Mutating a minibinder against a YtkA-like domain protein

The target is a YtkA-like domain-containing protein from Gemmatimonadota.

Target sequence: MSIRARGVLLACASGLVVMGADCGPPRRPEIRQGSKSYLFNITSDPIPPHAREPVIYTVTVRDRESGQPIETGEGRIFANTLEGARTYDGFTKAPAVGTYTAKLHFVAAGQWAIGIQFHSDSTKPLEKTEWMQDVLQERPGTP

Starting binder sequence: DENYTAEELEEFASEEFDDADMIFRPGMSAAEALAALRRFAARNGFGRSVEPRLREAVRKMRERRQ

Structure prediction before any mutation:
Amino acid sequence: MSIRARGVLLACASGLVVMGADCGPPRRPEIRQGSKSYLFNITSDPIPPHAREPVIYTVTVRDRESGQPIETGEGRIFANTLEGARTYDGFTKAPAVGTYTAKLHFVAAGQWAIGIQFHSDSTKPLEKTEWMQDVLQERPGTP
Amino acid sequence: DENYTAEELEEFASEEFDDADMIFRPGMSAAEALAALRRFAARNGFGRSVEPRLREAVRKMRERRQ
């Protein structure tokens, strides 16, 4: 009767080495963007986005100069393709400090230009930042 | 309110928003254009700020034309 505990132990050790050797930074689900006056940390659910299902964006905003969270802002997330598809949603203030949410619905898969417009109050100009995001095809079993 | 013209509303919106073409249709009256701008601003999270910003922008436009 052969002992296979070494093989199982080596597999567990390999898993433990990977976790224990966590030498790289944590996986980064967030996007970082900035404008003249603001810093944005953006996450979404799901990551990556899929066509024809809701995508919840969570955006944390800080003043670039002071680093302080901004609780008083107004803004939106918007997205478009070169073919002219568009989606947008205004921010709703979330309970977390300096945090806003919005929901997008991407009607098509492909590459989208996604952006934020934001200002800390009505006396300030809107500032914009943009990035490119691939949106995956609709998942099987969705209408 | 301020008797804004459709031209003033279109100029404000085009300077404020990159996607201003979504707001207006050909043939809108000034009243219809103002209502459309307000709905767009509210849907896009700027419902509180659009009025004071519009007022100030139009004030500057009218000063330039004097």
């Amino acid at each position: 009767m052969s002992i296979r505990a070494r093989g199982v132990l080596l597999a567990c050790a390999s898993g433990l080495v990977v976790m224990g050797a966590d030498c790289g930074p944590p996986r980064r689900p967030e996007i970082r963007q900035g404008s003249k006056s603001y810093l944005f940390n953006i996450t979404s659910d799901p990551i990556p986005p899929h066509a024809r299902e809701p995508v919840i964006y969570t955006v944390t905003v800080r003043d670039r100069e002071s680093g302080q969270p901004i609780e008083t802002g107004e803004g939106r997330i918007f997205a478009n393709t070169l073919e002219g598809a568009r989606t947008y949603d205004g921010f709703t203030k979330a309970p977390a400090v300096g945090t806003y949410t919005a929901k997008l619905h991407f009607v098509a898969a492909g590459q989208w230009a996604i952006g934020i417009q934001f200002h800390s109050d009505s006396t300030k100009p809107l500032e914009k930042t943009e990035w490119m995001q691939d949106v995956l095809q609709e998942r099987p079993g969705t209408p | 309110d301020e008797n804004y013209t459709a031209e003033e509303l279109e100029e404000f919106a085009s300077e404020e928003f990159d996607d201003a073409d979504m707001i207006f249709r050909p043939g809108m009256s000034a009243a219809e254009a103002l209502a459309a701008l307000r709905r767009f601003a509210a849907r896009n999270g700027f419902g509180r700020s659009v009025e004071p910003r519009l007022r100030e922008a139009v004030r500057k436009m009218r000063e330039r034309r004097q």

All structures here are computed models, so every effect on binding is a prediction and not a measurement.

Mutant 1. In terms of predicted binding, F17Y/R53H is a step backward from the starting design, our first template. In the template, the binder's loop residue F17 packs against target L126, while R53 on helix 3 hydrogen-bonds to the backbone of target S122 and K124. Histidine may be too short to reach that backbone, and tyrosine brings a polar hydroxyl near a leucine. The mutant has no reliable docked pose, so both ideas remain guesses.

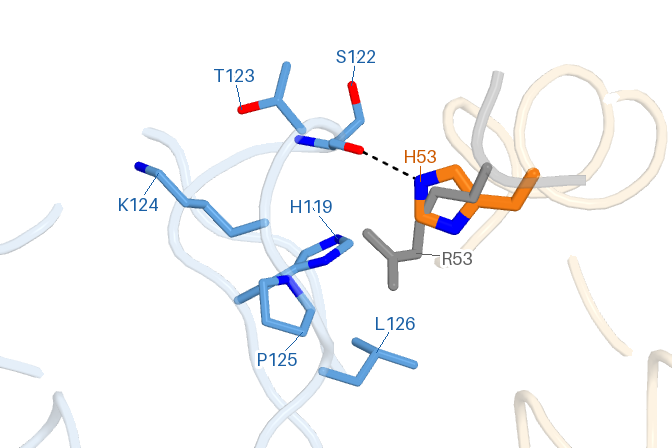
R53H near target S122, K124 and L126, with the old side chain in gray, the new one in orange and target residues in blue. Only one of the repeated predictions is pictured each time, with dashes for its possible hydrogen bonds; the text goes by what most predictions agree on, which may be fewer bonds.

Mutant 2. Against the template, E16R/F17R likely loses on predicted binding, and by a wide margin. E16, on helix 1, and F17 both lie against target L126. Two arginines would put positive charge beside that hydrophobic side chain and near target K128, which may be why the model cannot place this binder with confidence.

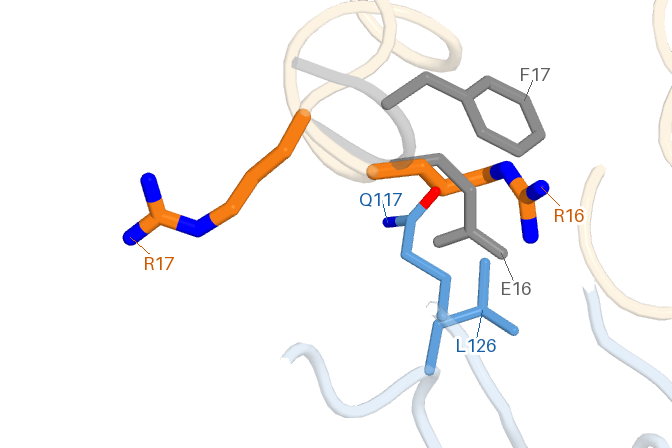
E16R/F17R laid onto the template's pose, with target Q117 and L126.

Mutant 3. The E16L/R43F variant is predicted to bind the target much worse, with no dependable pose. In the template, R43 on helix 2 rests on target Y88 and makes a backbone-to-backbone hydrogen bond with target G90. Leucine near target L126 and phenylalanine near Y88 look reasonable chemically, and the old contacts do not explain the loss.

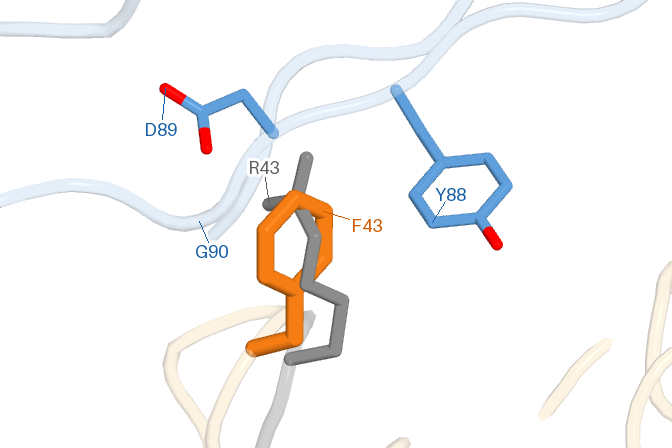
R43F beside target Y88, D89 and G90.

Mutant 4. Predicted binding after F40L/F46I: sharply reduced. F40 on helix 2 only grazes target R76, but F46, in the loop that follows, lies across target E74, G75, R76 and L126. Isoleucine branches close to the backbone and may fit this spot poorly, though F40L could also disturb the binder's own packing. No convincing complex emerges to settle the question.

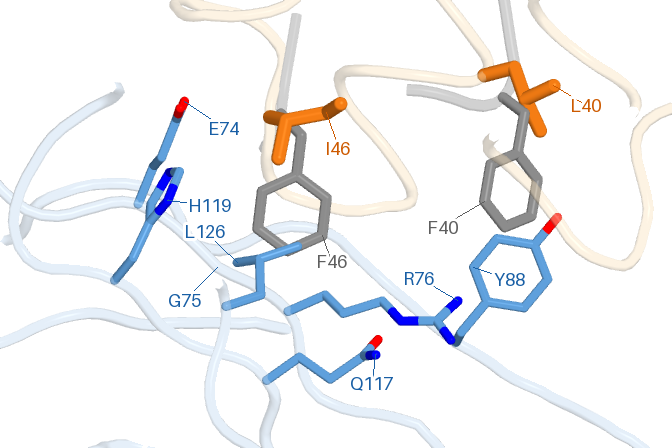
F40L/F46I with target E74, G75, R76, Y88 and L126.

Mutant 5. P52S/R53E is a large step backward from the template in modeled binding, and its docking is uncertain. P52 on helix 3 just brushes target S122. Glutamate at 53 cannot donate the hydrogen bonds that arginine offers the backbone of target S122 and K124, and it supplies no good hydrophobic contact in exchange, which plausibly contributes.

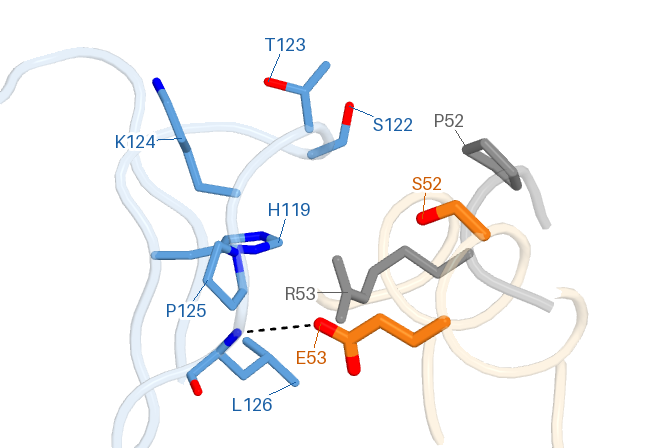
P52S/R53E near target H119, S122, T123 and K124.

Mutant 6. Against the template, M22F/S49A is expected to lose heavily on binding. The binder's loop residue M22 packs on target R86 and Y88, and S49 on helix 3 hydrogen-bonds to target E74 and H119. Alanine removes the hydroxyl behind those bonds, and phenylalanine is bulkier and stiffer than methionine. Either could account for the lack of a settled pose.

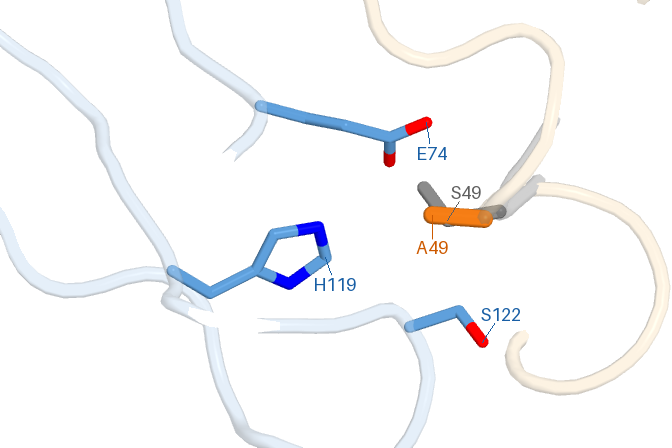
S49A with target E74, H119 and S122.

Mutant 7. The R43H/R53W variant probably binds the target far worse, according to a model that finds no trustworthy placement for it. Both long, flexible arginines become rigid rings. These may be unable to reproduce the fit against target Y88 on one side and the S122 to K124 loop on the other.

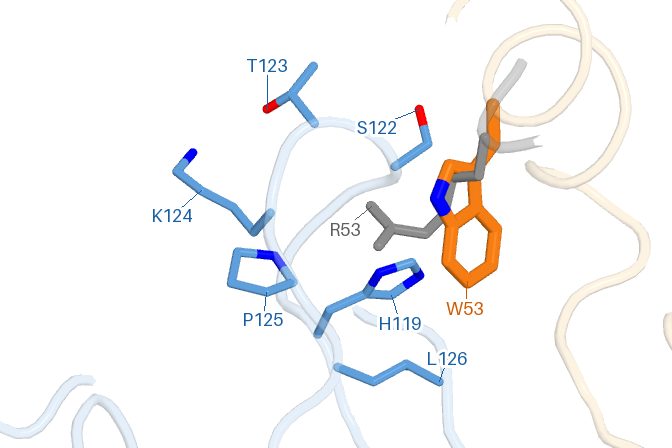
R53W near target H119, S122, K124 and L126.

Mutant 8. Computed binding after R43Y/F46Q: greatly reduced, again without a reliable pose. Glutamine puts a polar amide where F46 covers target G75 and L126, probably weakening hydrophobic packing. Tyrosine is also the third ring at 43 to appear in a losing mutant, though always alongside another mutation.

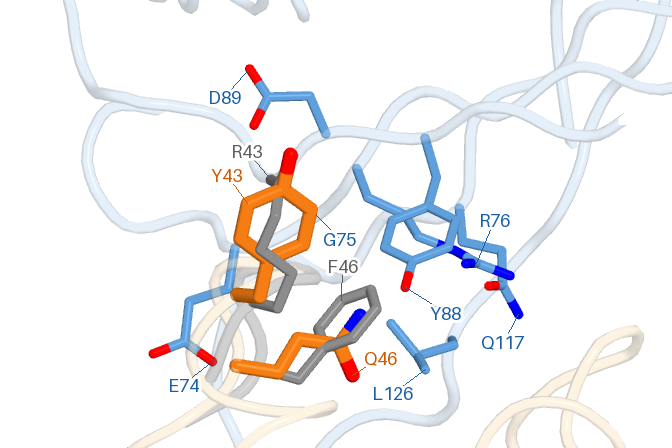
R43Y/F46Q with target E74, G75, R76, Y88 and L126.

Mutant 9. In terms of predicted binding, D19M/F46I falls far behind the template. The binder's loop residue D19 forms a salt bridge with target R76, which neutral methionine cannot keep. As in mutant 4, a binder carrying F46I does not dock convincingly, but the loss of that charge could matter just as much.

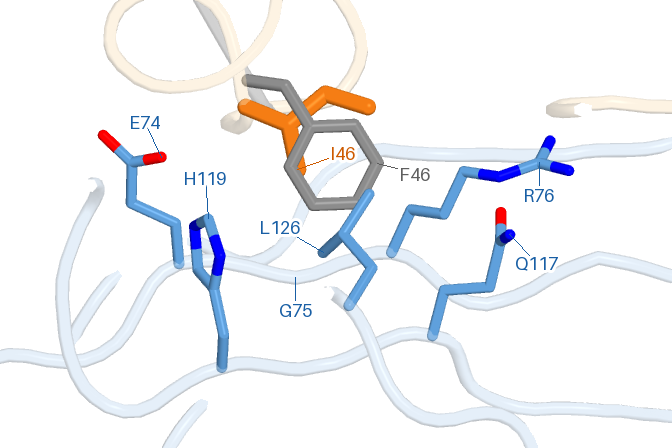
F46I near target E74, G75, R76 and L126.

Mutant 10. Against the template, F17L/M22L likely loses by a lot in modeled binding. Both mutations keep hydrophobic side chains, facing target L126 from position 17 and target R86 and Y88 from position 22. Shape may matter, but with no well-defined pose the contacts offer no explanation for so large a drop.

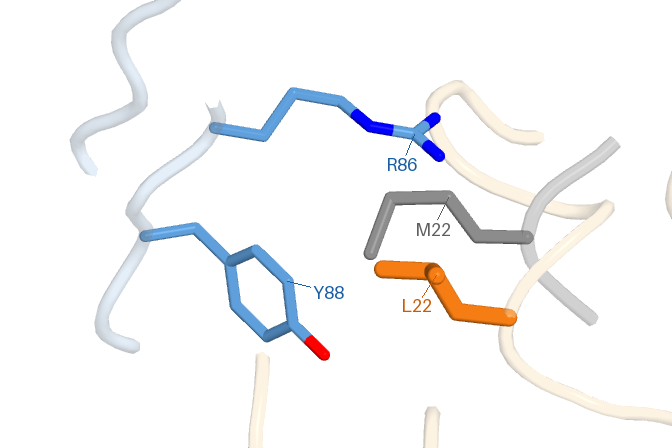
M22L beside target R86 and Y88.

Mutant 11. The R43E/R53M variant is predicted to bind the target better. E43 keeps the backbone bond to target G90 and replaces packing on target Y88 with a hydrogen bond, a natural role for a carboxylate near a tyrosine. M53 gives up the bonds to the backbone of target S122 and K124 and packs on H119 and L126, where a flexible nonpolar chain seems well suited. Meanwhile, the binder's E16 leaves L126 and gains a backbone hydrogen bond with target Q117. The credit cannot be divided between the mutations, and both carry forward as the new template.

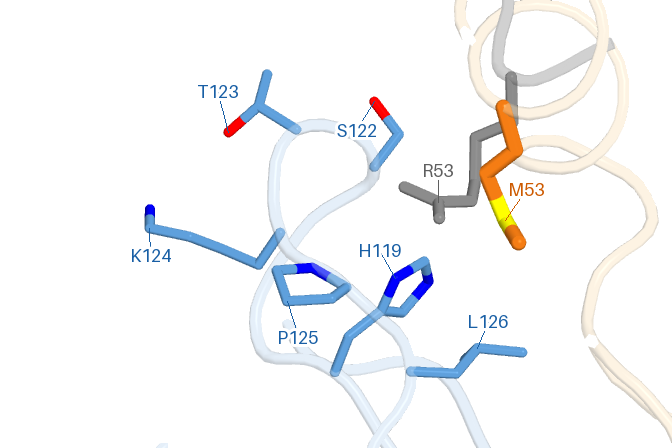
R53M with target H119, S122, K124 and L126.

Mutant 12. Expected binding after E16R/F40I: much reduced, with no credible pose. The template's link from E16 to target Q117 involves backbone, and F40 has only marginal contact with target R76, so these contacts explain little. Charge reversal at 16 or altered packing around helix 2 might be responsible.

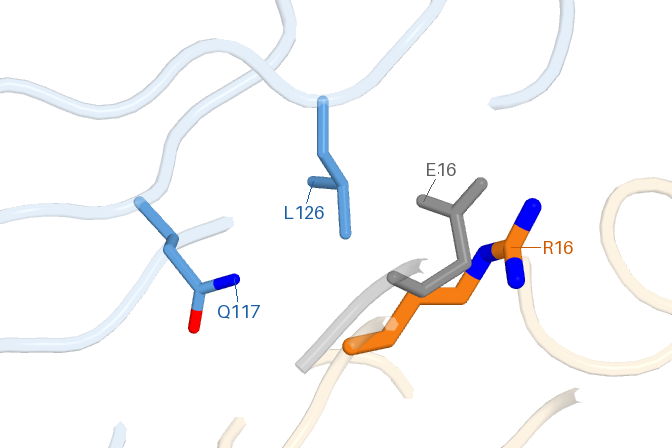
E16R near target Q117 and L126.

Mutant 13. In terms of predicted binding, M22L/P52R is an improvement over the template. L22 packs on target Y88 as methionine did. R52 keeps proline's contact with target S122 and, being longer, also reaches T123. Elsewhere, the binder's R48 gains a salt bridge with target E74. The new contacts suggest a benefit from P52R, although it is not tested alone, and leucine at 22 is evidently acceptable here despite mutant 10. This becomes the template.

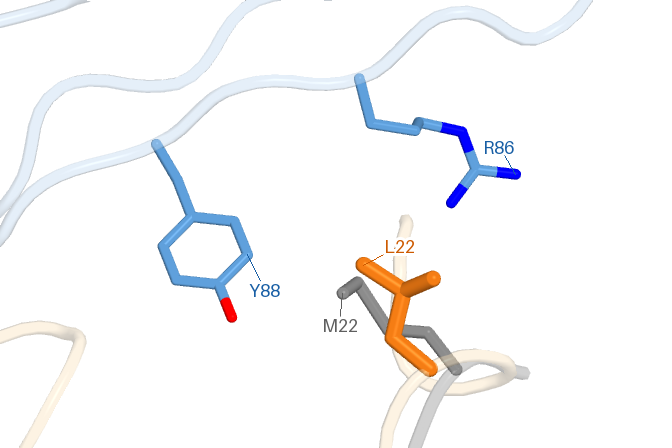
M22L with target R86 and Y88.

Mutant 14. Against the template, F17H/R52A is computed to lose badly on binding. H17 makes only glancing contact with target Q117 and L126, whereas phenylalanine packed on L126. A52 is too short to stay in touch with target S122 and T123, and the binder's E43 loses its hydrogen bond to target Y88. Weakening at these separate sites probably adds up.

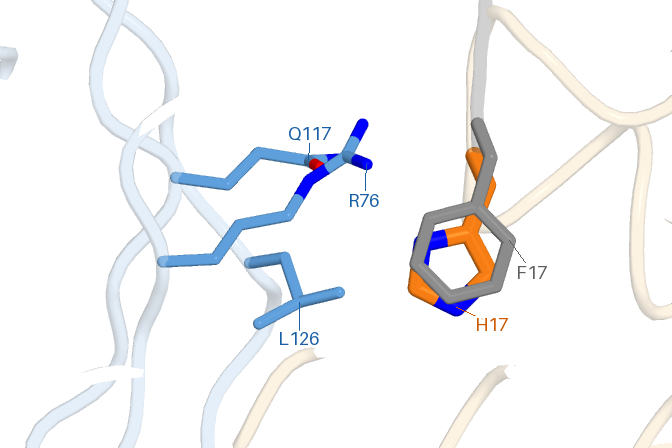
F17H near target R76, Q117 and L126.

Mutant 15. The F17R/R52W variant is predicted to bind far worse and has no secure pose. As in mutant 2, a charged group replaces the phenyl ring beside target L126. Tryptophan may also be too bulky and rigid to follow arginine along target S122 and T123.

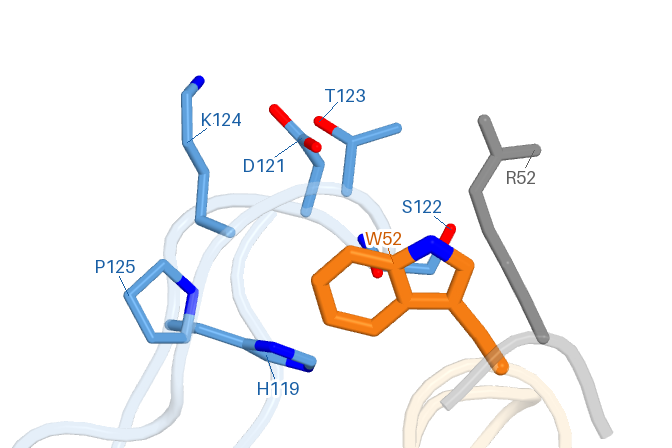
R52W laid onto the template's pose, with target D121, S122 and T123.

Mutant 16. Modeled binding after F46L/E51D: improved. L46 still packs on target E74 and L126 but drops phenylalanine's contacts with G75, R76 and Q117, and the binder's F17 no longer packs on L126. Position 51, on helix 3, has no lasting target contact before or after. The contacts therefore do not explain the gain. Leucine may simply fit more comfortably, staying nonpolar without isoleucine's branch near the backbone, but an indirect effect of E51D is also possible. Both mutations enter the template.

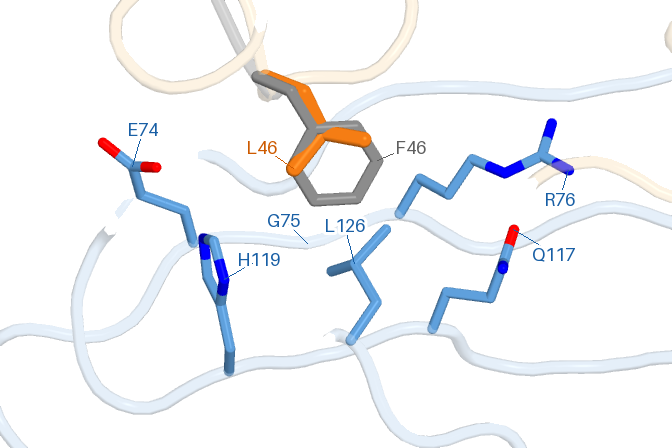
F46L with target E74, G75, R76, Q117 and L126.

Mutant 17. D19M/L46Y is a major step backward from the template in predicted binding, and its placement is unresolved. As in mutant 9, methionine removes the charge that pairs with target R76. Tyrosine restores a ring at 46 and adds a hydroxyl, which may crowd the site between target E74 and L126.

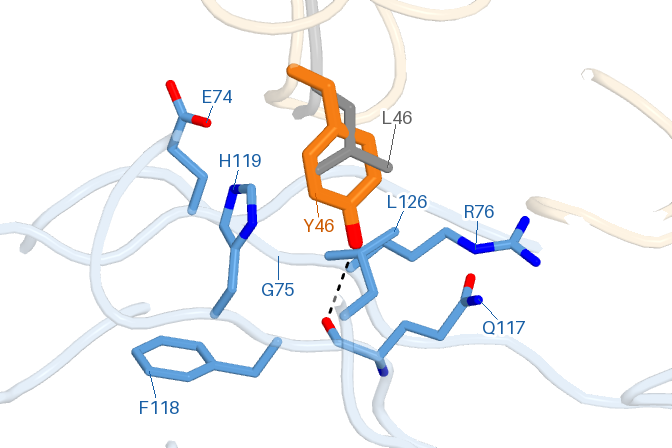
L46Y near target E74, G75, R76 and L126.

Mutant 18. Against the template, E43D/M53Q likely loses on computed binding. D43 retains the backbone bond to target G90 but, probably because it is shorter, no longer hydrogen-bonds to target Y88. Q53 leaves target H119 and L126 and bonds to the backbone of S122 and K124, much as the original arginine did. The binder's L46 picks up target G75, apparently without making up the difference. This reverses the contact changes at 43 and 53 in mutant 11 and supports their joint value.

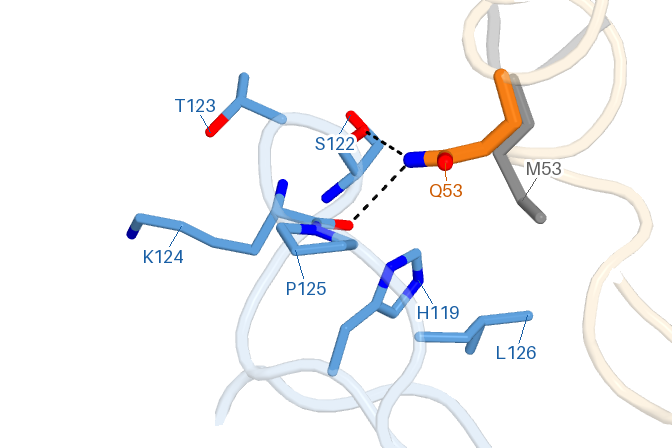
M53Q with target H119, S122, K124 and L126.

The best design overall is mutant 16, which carries M22L/R43E/F46L/E51D/P52R/R53M. It is predicted to bind far better than the starting design, and its interface is modeled with confidence.

Final binder sequence: DENYTAEELEEFASEEFDDADLIFRPGMSAAEALAALRRFAAENGLGRSVDRMLREAVRKMRERRQ

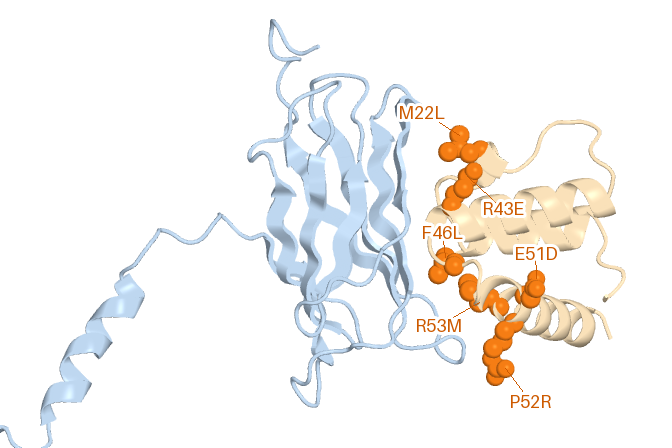
The final complex, with the target in pale blue, the binder in pale orange and side chains that differ from the start as orange spheres.

The predictions favor a binder that meets the target's charged strand residues with acidic loop side chains: D18 with target K128, D19 with R76 and D21 with R86, although D18 also sits near the like charge of target E130. Around target Y88, they favor hydrophobic packing from the binder's L22 and F40, plus a glutamate at 43 long enough to hydrogen-bond to it. The binder's N44 packs on Y88 and bonds to target R76, while backbone hydrogen bonds link position 43 to target G90 and position 16 to target Q117.

Near target H119 and L126, the models prefer medium-sized nonpolar side chains, with L46 on target E74 and L126 and M53 on H119 and L126. Beside them, the best design keeps a small hydroxyl at S49 for target E74 and H119, and a long arginine at 52 along target S122 and T123.

The predictions discourage rings or aspartate at binder position 43, isoleucine or polar groups at 46, rings or polar replacements for M53, and alanine or tryptophan at 52. Every mutant that replaces E16, F17, D19, F40 or S49 also fares worse, even though F17 no longer packs on the target in the final model. Because all mutations come in pairs, these are cautions about combinations, and no single substitution is shown to be the cause.